# Interface changes in an antibody Fv designed against a methyltransferase domain protein

The target is a methyltransferase type 11 domain-containing protein from Ignavibacteria.

Target sequence: MKIIIGAGRTKYKGWFNTDKRILNVTDEKHFQRLFGKRKIDFILAEHVLEHLTIDQINMMIKNLEKYSNENLNIRIAVPDGNNSDNNYINMVKPGGTGDGSSDHKNLFTYKSLNKIFLKHRFRPTLVEYWDETGIFHSSYNDDEKGNILRSSVNDPRNKEDKLFYTSLIVDYHK

Starting Fv, with its heavy chain (HC) and light chain (LC) each numbered sequentially: VH: QVQLKQSDAELVKPGASVKISCKASGYTSNNIIAHWVKQKPEQGLDWIGYINTRDDEIKYNEKFKDKVTLTADKSSSTASMHLNSLTSEDSAVYFCKRNSRRNMYWGQGTTLTVSS VL: DILMTQSHKFMSTSVGDRVSITCKASQDILEMLAWYQQKPGRSPKVLIYSASKRVTGVPDRFTGSGSGTDFTLTISNVQSEDLTDYFCQQMYEVPLTFGVGTKLELK

Modelled complex:
Amino acid sequence: MKIIIGAGRTKYKGWFNTDKRILNVTDEKHFQRLFGKRKIDFILAEHVLEHLTIDQINMMIKNLEKYSNENLNIRIAVPDGNNSDNNYINMVKPGGTGDGSSDHKNLFTYKSLNKIFLKHRFRPTLVEYWDETGIFHSSYNDDEKGNILRSSVNDPRNKEDKLFYTSLIVDYHK
Amino acid sequence: QVQLKQSDAELVKPGASVKISCKASGYTSNNIIAHWVKQKPEQGLDWIGYINTRDDEIKYNEKFKDKVTLTADKSSSTASMHLNSLTSEDSAVYFCKRNSRRNMYWGQGTTLTVSS
Amino acid sequence: DILMTQSHKFMSTSVGDRVSITCKASQDILEMLAWYQQKPGRSPKVLIYSASKRVTGVPDRFTGSGSGTDFTLTISNVQSEDLTDYFCQQMYEVPLTFGVGTKLELK
């Protein structure tokens, strides 16, 4: 199965859309009810994890492991704390000026996000990120692992010669 | 086409200070991201630090934190490194490296000789 | 700090041969590694970024491979101009440390 966590209005062909009422990622009973006979192959979570505490993310990963196949891929997109643009950081930081930022719990980098997933033995593949020296890297294309609307190529705020908004995009797998 | 021109070689006395500059031409970015690297003769490369003018971010390798001050001037597209309290251990070739999107550009190097 | 180890300071080869230069990181750096070539009296020139991606204009006889902690730069069909120094650099975390280099020499 291909699952979108926190889908909102996002719909992709062949993906099962969920929101917190249908699938609370911290509640194993929701996983058992939805996936007890079915195994998850792909998870797409675009701008969800920054609203969760570290403990809640750990609970989510444990639930995902329990109800997934061996070839699970978890595609995460979150605001990138290594983006050196002060306007961007002020928008996305916890308590920032952007939509939903008042509820942000964390501003992740690939190091801090990877650290959480590595505790559960998930290996990261960096898809789109700023490094610690202010250089942007992307191998992102729309693919079978899930489309990210707030990616460098898809976000309408971005111009041909300037990136106004980027996400940290990481694929986690075993 | 981007070119980085570093300041000329310097011969200075112990205890002095020196400023090494790195000026870009053919570079159209309105921000400067510059790295500095030290290479002693017959030795490897040491990363000194970087400066990013977008948010005035400066990071130093801890071993150089008290030796080096990094600055940048966007109007002249020039990054600079100030070394203080010079000793013979500071004698080296110093490189600037400038980043632009996906490209890396290196300056020609500046030889610093600290001798009495 | 992440230690980058190039186990061979010198390697001997012949023109036309295939040679592999290794670099090992003291911790997992994913694919965040660059390879540089440096000729005597010159500044470093980047060959490979992100462990395996060749910079535009670099000959296809240069290939990078590896991830995690173990990385390799392979030069197929070695040319005389390739007989120089090669450095790796990790791009995973500050300070962005270098290997000590490998000098490729004529056998």
């Amino acid at each position: 199965m291909k699952i979108i966590i926190g889908a909102g209005r996002t719909k992709y062909k062949g993906w099962f859309n969920t929101d917190k009422r249908i699938l609370n990622v911290t509640d194993e009973k929701h996983f058992q009810r939805l996936f007890g006979k079915r195994k998850i192959d792909f998870i797409l979570a675009e701008h969800v994890l920054e609203h969760l505490t570290i403990d809640q993310i750990n609970m989510m990963i444990k639930n995902l492991e329990k109800y997934s196949n061996e070839n699970l891929n978890i595609r995460i997109a979150v605001p990138d704390g290594n983006n050196s643009d002060n306007n961007y950081i002020n928008m996305v930081k916890p308590g920032g000026t952007g939509d939903g930022s008042s509820d942000h719990k964390n501003l992740f980098t690939y190091k801090s996000l990877n650290k959480i997933f590595l505790k559960h033995r998930f290996r990261p593949t960096l898809v789109e990120y700023w490094d610690e020296t202010g250089i942007f890297h992307s191998s992102y294309n729309d693919d079978e692992k899930g489309n990210i609307l707030r990616s460098s190529v898809n976000d309408p705020r971005n111009k041909e010669d300037k990136l106004f908004y980027t996400s940290l995009i990481v694929d986690y797998h075993k | 086409q981007v070119q980085l021109k570093q300041s000329d070689a310097e011969l200075v006395k112990p205890g002095a200070s020196v400023k090494i500059s790195c000026k870009a031409s053919g570079y159209t970015s309105n921000n400067i991201i510059a790295h500095w690297v030290k290479q002693k003769p017959e030795q490897g490369l040491d990363w000194i630090g970087y400066i990013n003018t977008r948010d005035d971010e400066i990071k130093y390798n801890e071993k150089f934190k008290d030796k080096v001050t990094l600055t940048a001037d966007k109007s002249s597209s020039t990054a600079s490194m100030h070394l203080n309290s010079l000793t013979s251990e500071d004698s080296a070739v110093y490189f600037c490296k400038r980043n632009s999107r996906r490209n890396m550009y290196w300056g020609q190097g500046t030889t610093l000789t600290v001798s009495s | 700090d992440i230690l980058m180890t190039q186990s061979h300071k010198f390697m001997s080869t012949s023109v036309g041969d295939r040679v592999s230069i290794t670099c090992k990181a003291s911790q997992d750096i994913l694919e965040m590694l660059a390879w540089y070539q440096q000729k005597p009296g010159r500044s470093p020139k980047v060959l490979i970024y992100s462990a395996s991606k060749r910079v535009t204009g670099v000959p296809d006889r240069f290939t990078g491979s590896g991830s995690g902690t173990d990385f390799t730069l392979t030069i197929s069909n070695v040319q005389s101009e390739d007989l120089t120094d090669y450095f790796c650099q990790q791009m995973y975390e500050v300070p962005l440390t270098f290997g000590v280099g490998t000098k490729l020499e004529l056998k």

All structures and binding outcomes described here come from computation rather than experiment.

## The second loops of HC and LC

Step 1. If glycine in place of HC Arg54 and leucine in place of HC Asp55 are introduced, binding is predicted to weaken. Arg54 originally rests against target Ser84 and Asp85, and Asp55 against target Ser84. The variant has no reliable modelled placement, so its contacts are unknown. Losing two polar side chains beside a polar loop may be costly. The starting design remains the template, the best design so far on which each step builds.

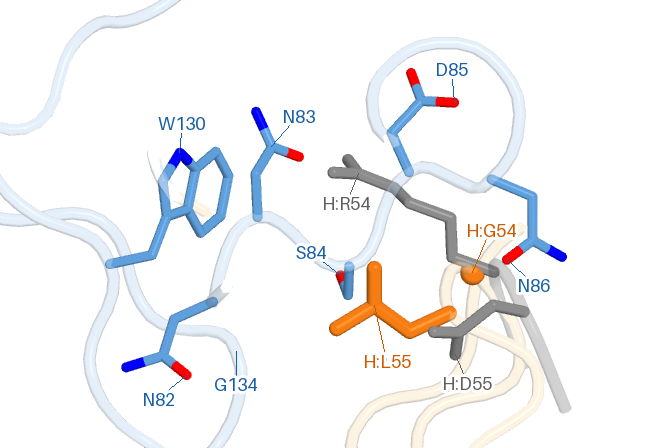
Glycine in place of HC Arg54 and leucine in place of HC Asp55, overlaid on the template's pose near target Ser84 and Asp85, with old side chains gray, new ones orange and target residues blue. Each close-up shows one of several predicted models, with close polar atoms joined by dashes; the text goes by what most predictions agree on, which may be fewer bonds.

Step 2. With threonine in place of LC Lys53, predicted binding falls. The lysine only grazes target Ser139, and the variant's position is uncertain, so the contacts do not explain the loss.

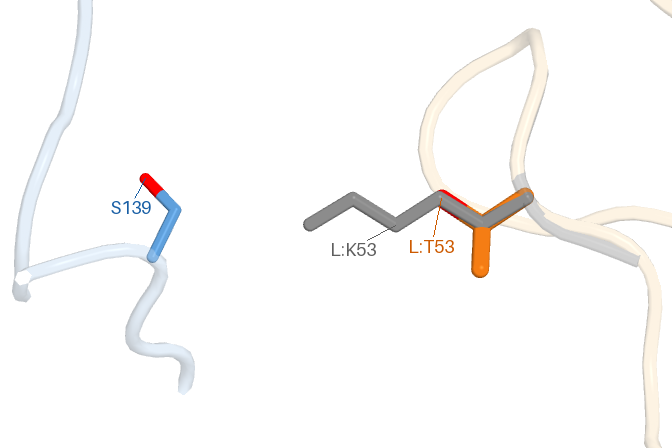
Threonine in place of LC Lys53, overlaid on the template's pose beside target Ser139.

Step 3. The computed effect of valine in place of HC Asp55 and isoleucine in place of third-loop LC Met91 is detrimental. In the template, Asp55 meets target Ser84, while Met91 brushes target Tyr110 and Asp131. The new contacts cannot be assigned. Both hydrophobic replacements of Asp55 accompany losses, suggesting a preference for polarity, although neither is tested alone.

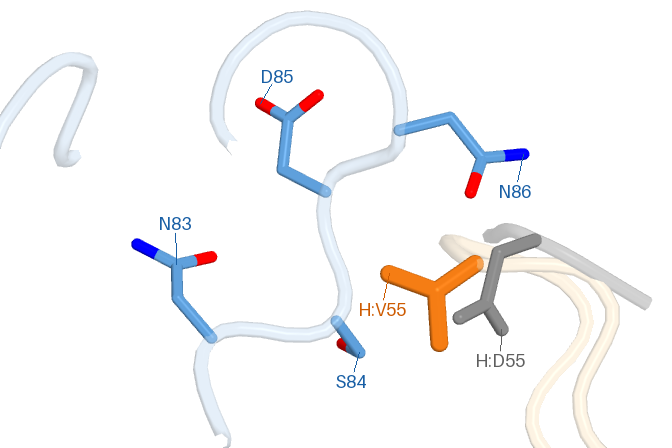
Valine in place of HC Asp55, overlaid on the template's pose near target Ser84 and Asn86.

## The first and third LC loops and the HC edge

Step 4. If valine is introduced in place of LC Tyr92, binding is expected to weaken sharply. The tyrosine lies against target Tyr110 and Lys111, and its backbone hydrogen-bonds to Tyr110. No dependable arrangement emerges for the variant. A short, branched side chain probably cannot cover this helical surface as tyrosine does.

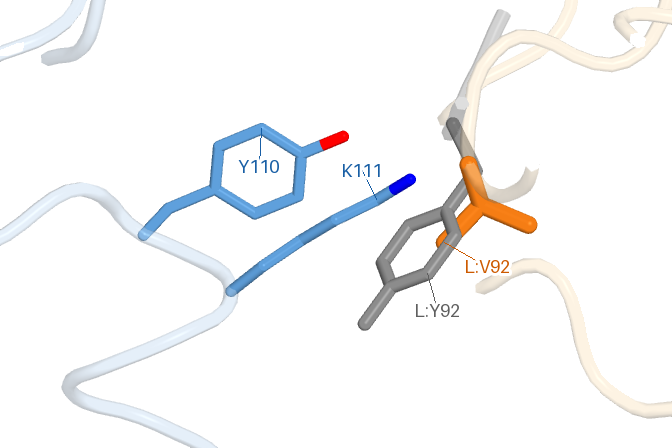
Valine in place of LC Tyr92, with target Tyr110 and Lys111.

Step 5. With serine in place of HC Glu57, modelled binding stays about level. Glutamate scarcely reaches target Ser84 and serine makes no consistent contact, which suggests a peripheral position. The template keeps Glu57.

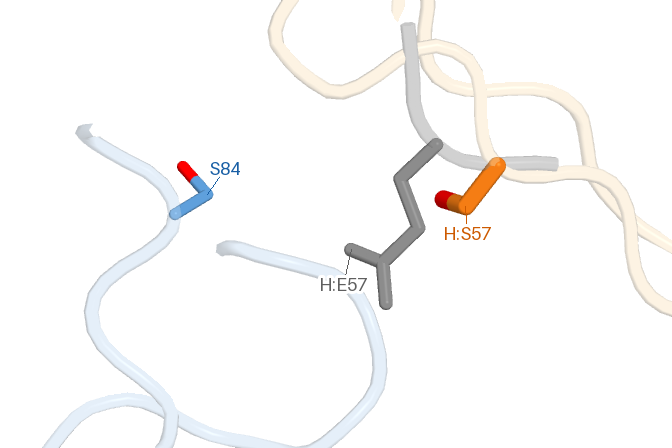
Serine in place of HC Glu57, with target Ser84.

Step 6. The predicted effect of valine in place of LC Leu30 and glycine in place of LC Tyr92 is strongly detrimental. Leu30 normally makes nonpolar contact with target Pro124 and Leu126. The variant cannot be placed with confidence, but it shortens that side chain and removes the ring facing target Tyr110 and Lys111. Step 4 suggests that losing Tyr92 could suffice, leaving the cost of Val30 unknown.

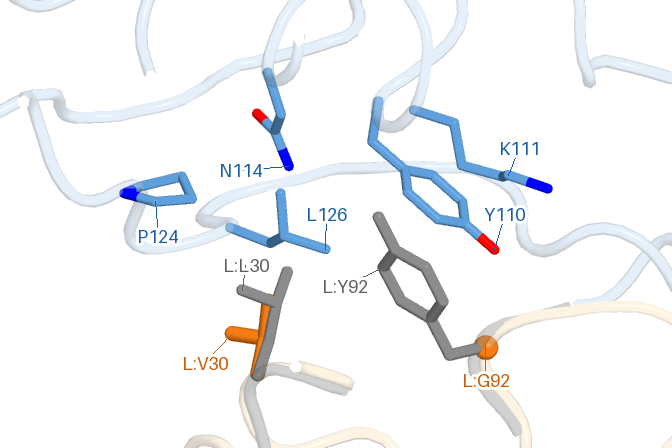
Valine in place of LC Leu30 and glycine in place of LC Tyr92, overlaid on the template's pose near target Tyr110, Lys111, Pro124 and Leu126.

Step 7. If histidine is introduced in place of LC Glu93, binding is predicted to weaken greatly. Glutamate sits against target Lys111 and forms a salt bridge with it. The histidine's contacts are unresolved, but this mostly neutral side chain would not replace the negative charge, a plausible reason for the loss.

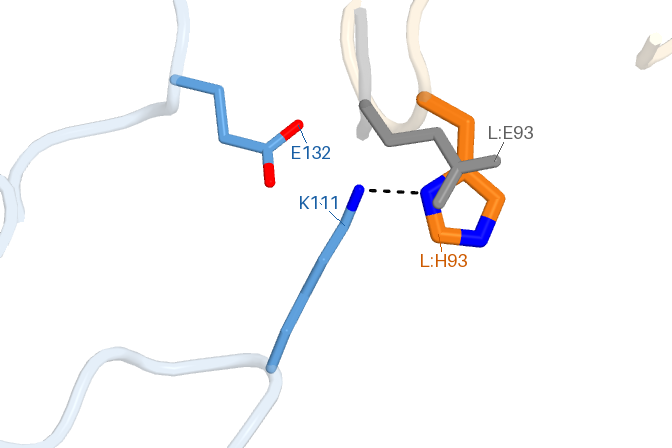
Histidine in place of LC Glu93, with target Lys111 and Glu132.

## HC positions 54 and 101 and the LC contacts

Step 8. With methionine in place of HC Arg54 and threonine in place of LC Met32, computed binding falls steeply. Arg54 contacts target Ser84 and Asp85, and Met32 lies against target Tyr110 and Tyr129. The variant has no trustworthy placement. Polar threonine may suit those aromatic rings poorly, but either change could be responsible.

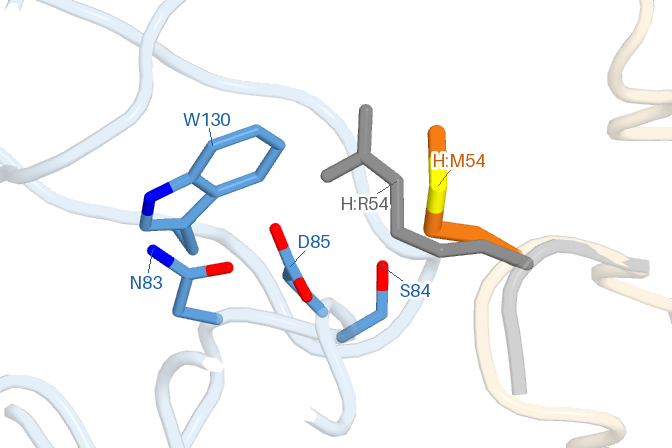
Methionine in place of HC Arg54, overlaid on the template's pose near target Ser84 and Asp85.

Step 9. The effect of aspartate in place of HC Arg54 and glutamine in place of HC Arg101 on predicted binding is favorable. Position 54 trades its contacts with target Ser84 and Asp85 for a hydrogen bond from its backbone to target Asn86. Arg101 originally touches target Asp161 and hydrogen-bonds to its backbone. Gln101 instead nestles against target Trp130 and Leu163, hydrogen-bonds to the backbone of Leu163, and pairs backbone to backbone with target Phe136.

Elsewhere, LC Val94 loses its backbone hydrogen bond to target Glu132. The shorter, neutral glutamine may fit its partly nonpolar surroundings better than arginine would, though the two changes cannot be credited separately. Both enter the template.

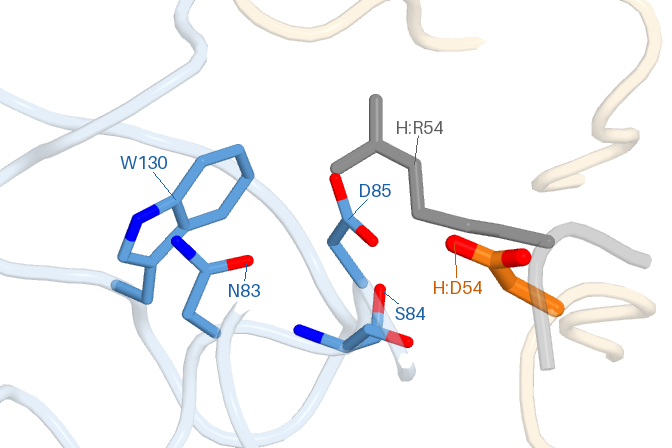
Aspartate in place of HC Arg54, with target Asn83, Ser84, Asp85 and Trp130.

Step 10. If aspartate in place of LC Glu31 and phenylalanine in place of LC Tyr92 are introduced, binding is expected to weaken severely. Glu31 only skims target Thr125 and Leu126, whereas Tyr92 engages target Tyr110 and Lys111. The variant's contacts are uncertain. Phenylalanine keeps the ring, so the tyrosine hydroxyl may matter, but the shorter acid at position 31 could also be at fault.

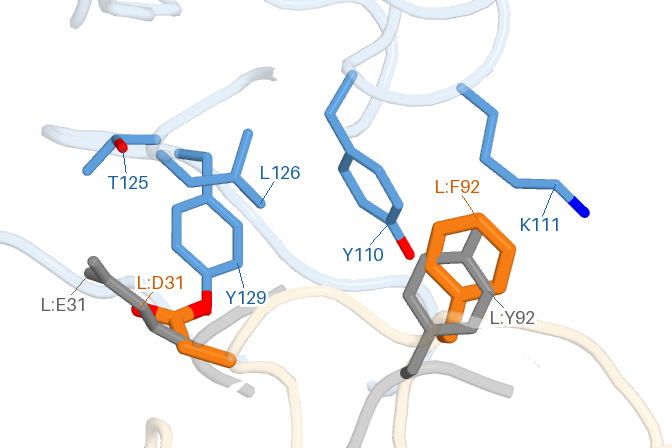
Aspartate in place of LC Glu31 and phenylalanine in place of LC Tyr92, with target Tyr110, Lys111, Thr125 and Leu126.

Step 11. With valine in place of LC Met32, predicted binding rises. Methionine touches target Tyr110, Leu126 and Tyr129 in this template, while valine keeps only Tyr129. Elsewhere, HC Arg102 gains contact with target Phe136, and HC Asp54 gains a hydrogen bond to the backbone of target Asn86.

There are apparent costs too: HC Asp54 approaches the like charge of target Asp85, and LC Glu93 loses its salt bridge. Compact, nonpolar valine may let the Fv settle differently, since its own contacts do not explain the gain. Val32 joins the template.

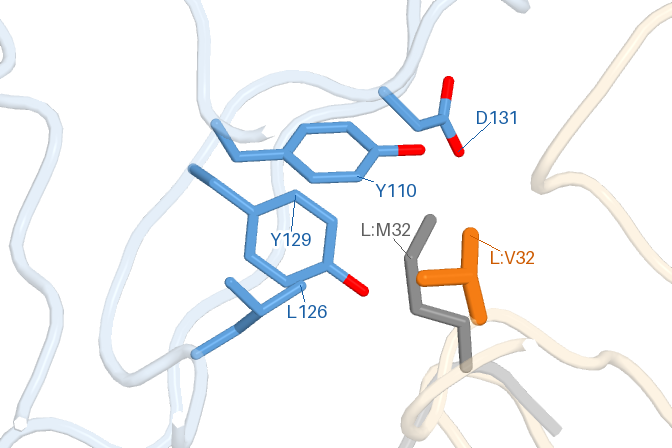
Valine in place of LC Met32, with target Tyr110, Leu126 and Tyr129.

Step 12. The modelled effect of tyrosine in place of HC Asp54 and methionine in place of LC Glu31 is detrimental. Tyrosine removes the like-charge pairing with target Asp85, but gives up the hydrogen bond to target Asn86 and hardly reaches that residue. Met31 lies more fully against target Thr125 and Leu126 than glutamate does, while LC Tyr92 loses its backbone hydrogen bond to target Tyr110. The lost bonds may outweigh the added packing, and neither change is kept.

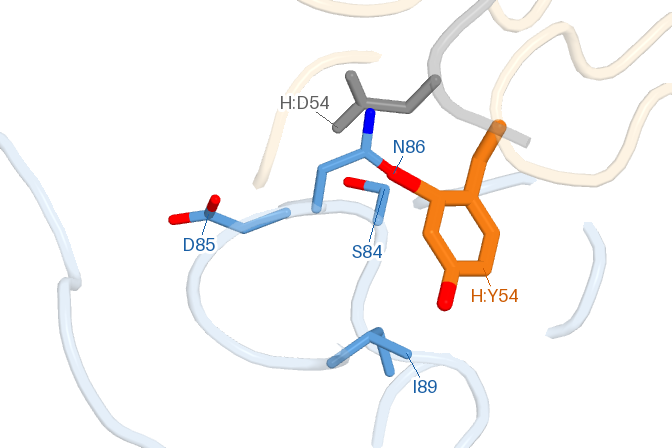
Tyrosine in place of HC Asp54, with target Ser84, Asp85, Asn86 and Ile89.

## The third loops at target residues 132 to 135

Step 13. If lysine in place of HC Asn99 and arginine in place of LC Glu31 are introduced, binding is predicted to weaken sharply. Asn99 hydrogen-bonds to the backbone of target Thr133 and rests on target Ile135. Glu31 lightly touches target Thr125, Leu126 and Tyr129. No reliable complex emerges for the variant. A long, charged lysine may not fit where the small amide does, though the charge reversal at position 31 may also contribute.

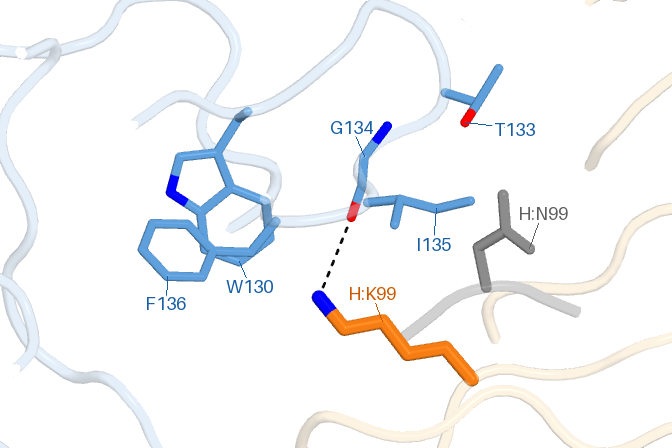
Lysine in place of HC Asn99, with target Thr133, Gly134 and Ile135.

Step 14. With leucine in place of LC Val94, computed binding rises. Valine has no persistent target contact in this template, whereas leucine reaches target Glu132, probably because of its extra length. Contacts also form between HC Asp55 and target Asn86, LC Glu31 and target Leu126, and LC Tyr49 and target Ile135.

In exchange, HC Arg102 loses a hydrogen bond to the backbone of target Glu160, LC Leu30 leaves target Tyr110, and the LC Tyr92 backbone loses a hydrogen bond to target Lys111. Leu94 is carried into the template.

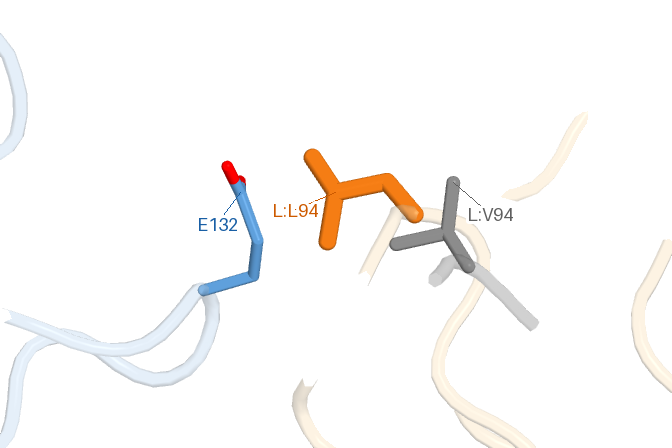
Leucine in place of LC Val94, with target Glu132.

Step 15. The effect of alanine in place of HC Ser100 on predicted binding is unfavorable. Serine makes glancing contact with target Gly134 and Ile135, and alanine with Ile135 alone. LC Tyr49 also loses contact with target Ile135, as does LC Leu96 with target Glu132. The serine hydroxyl may therefore support the interface indirectly, and the template retains it.

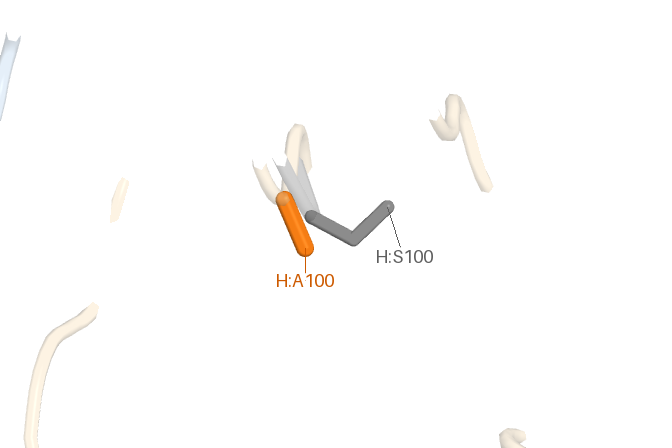
Alanine in place of HC Ser100, with no target residue near enough to be drawn.

## The whole interface

The best design is the template from step 14, which is predicted to bind far better than the start. It carries HC Asp54, HC Gln101, LC Val32 and LC Leu94.

Final sequence: VH: QVQLKQSDAELVKPGASVKISCKASGYTSNNIIAHWVKQKPEQGLDWIGYINTDDDEIKYNEKFKDKVTLTADKSSSTASMHLNSLTSEDSAVYFCKRNSQRNMYWGQGTTLTVSS VL: DILMTQSHKFMSTSVGDRVSITCKASQDILEVLAWYQQKPGRSPKVLIYSASKRVTGVPDRFTGSGSGTDFTLTISNVQSEDLTDYFCQQMYELPLTFGVGTKLELK

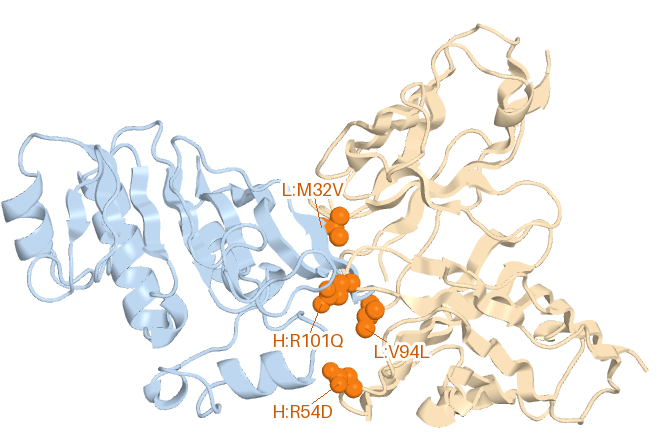
The final complex, with the target pale blue, the binder pale orange and side chains that differ from the start as orange spheres.

On LC, the predictions favor tyrosine at 92 against target Tyr110 and Lys111, and glutamate at 93, whose salt bridge to Lys111 is present again in the final model. They also favor compact valine at 32 against target Tyr129 and the longer leucine at 94 against target Glu132. Single changes support each of these choices. LC Leu30 supplies nonpolar contact with target Pro124 and Leu126, though its importance is not isolated.

On HC, the predictions favor polar side chains that hydrogen-bond to the target's backbone: Asp54 to target Asn86, Asn99 to target Thr133 and Gln101 to target Leu163. These preferences rest on paired changes and are less certain.

The predictions argue against shrinking LC Tyr92, replacing the acid at LC 93 with histidine and, more tentatively, placing hydrophobic residues at HC 54 or 55. They also favor retaining LC Lys53 and HC Ser100, where replacements lower predicted binding even though the direct contacts are slight.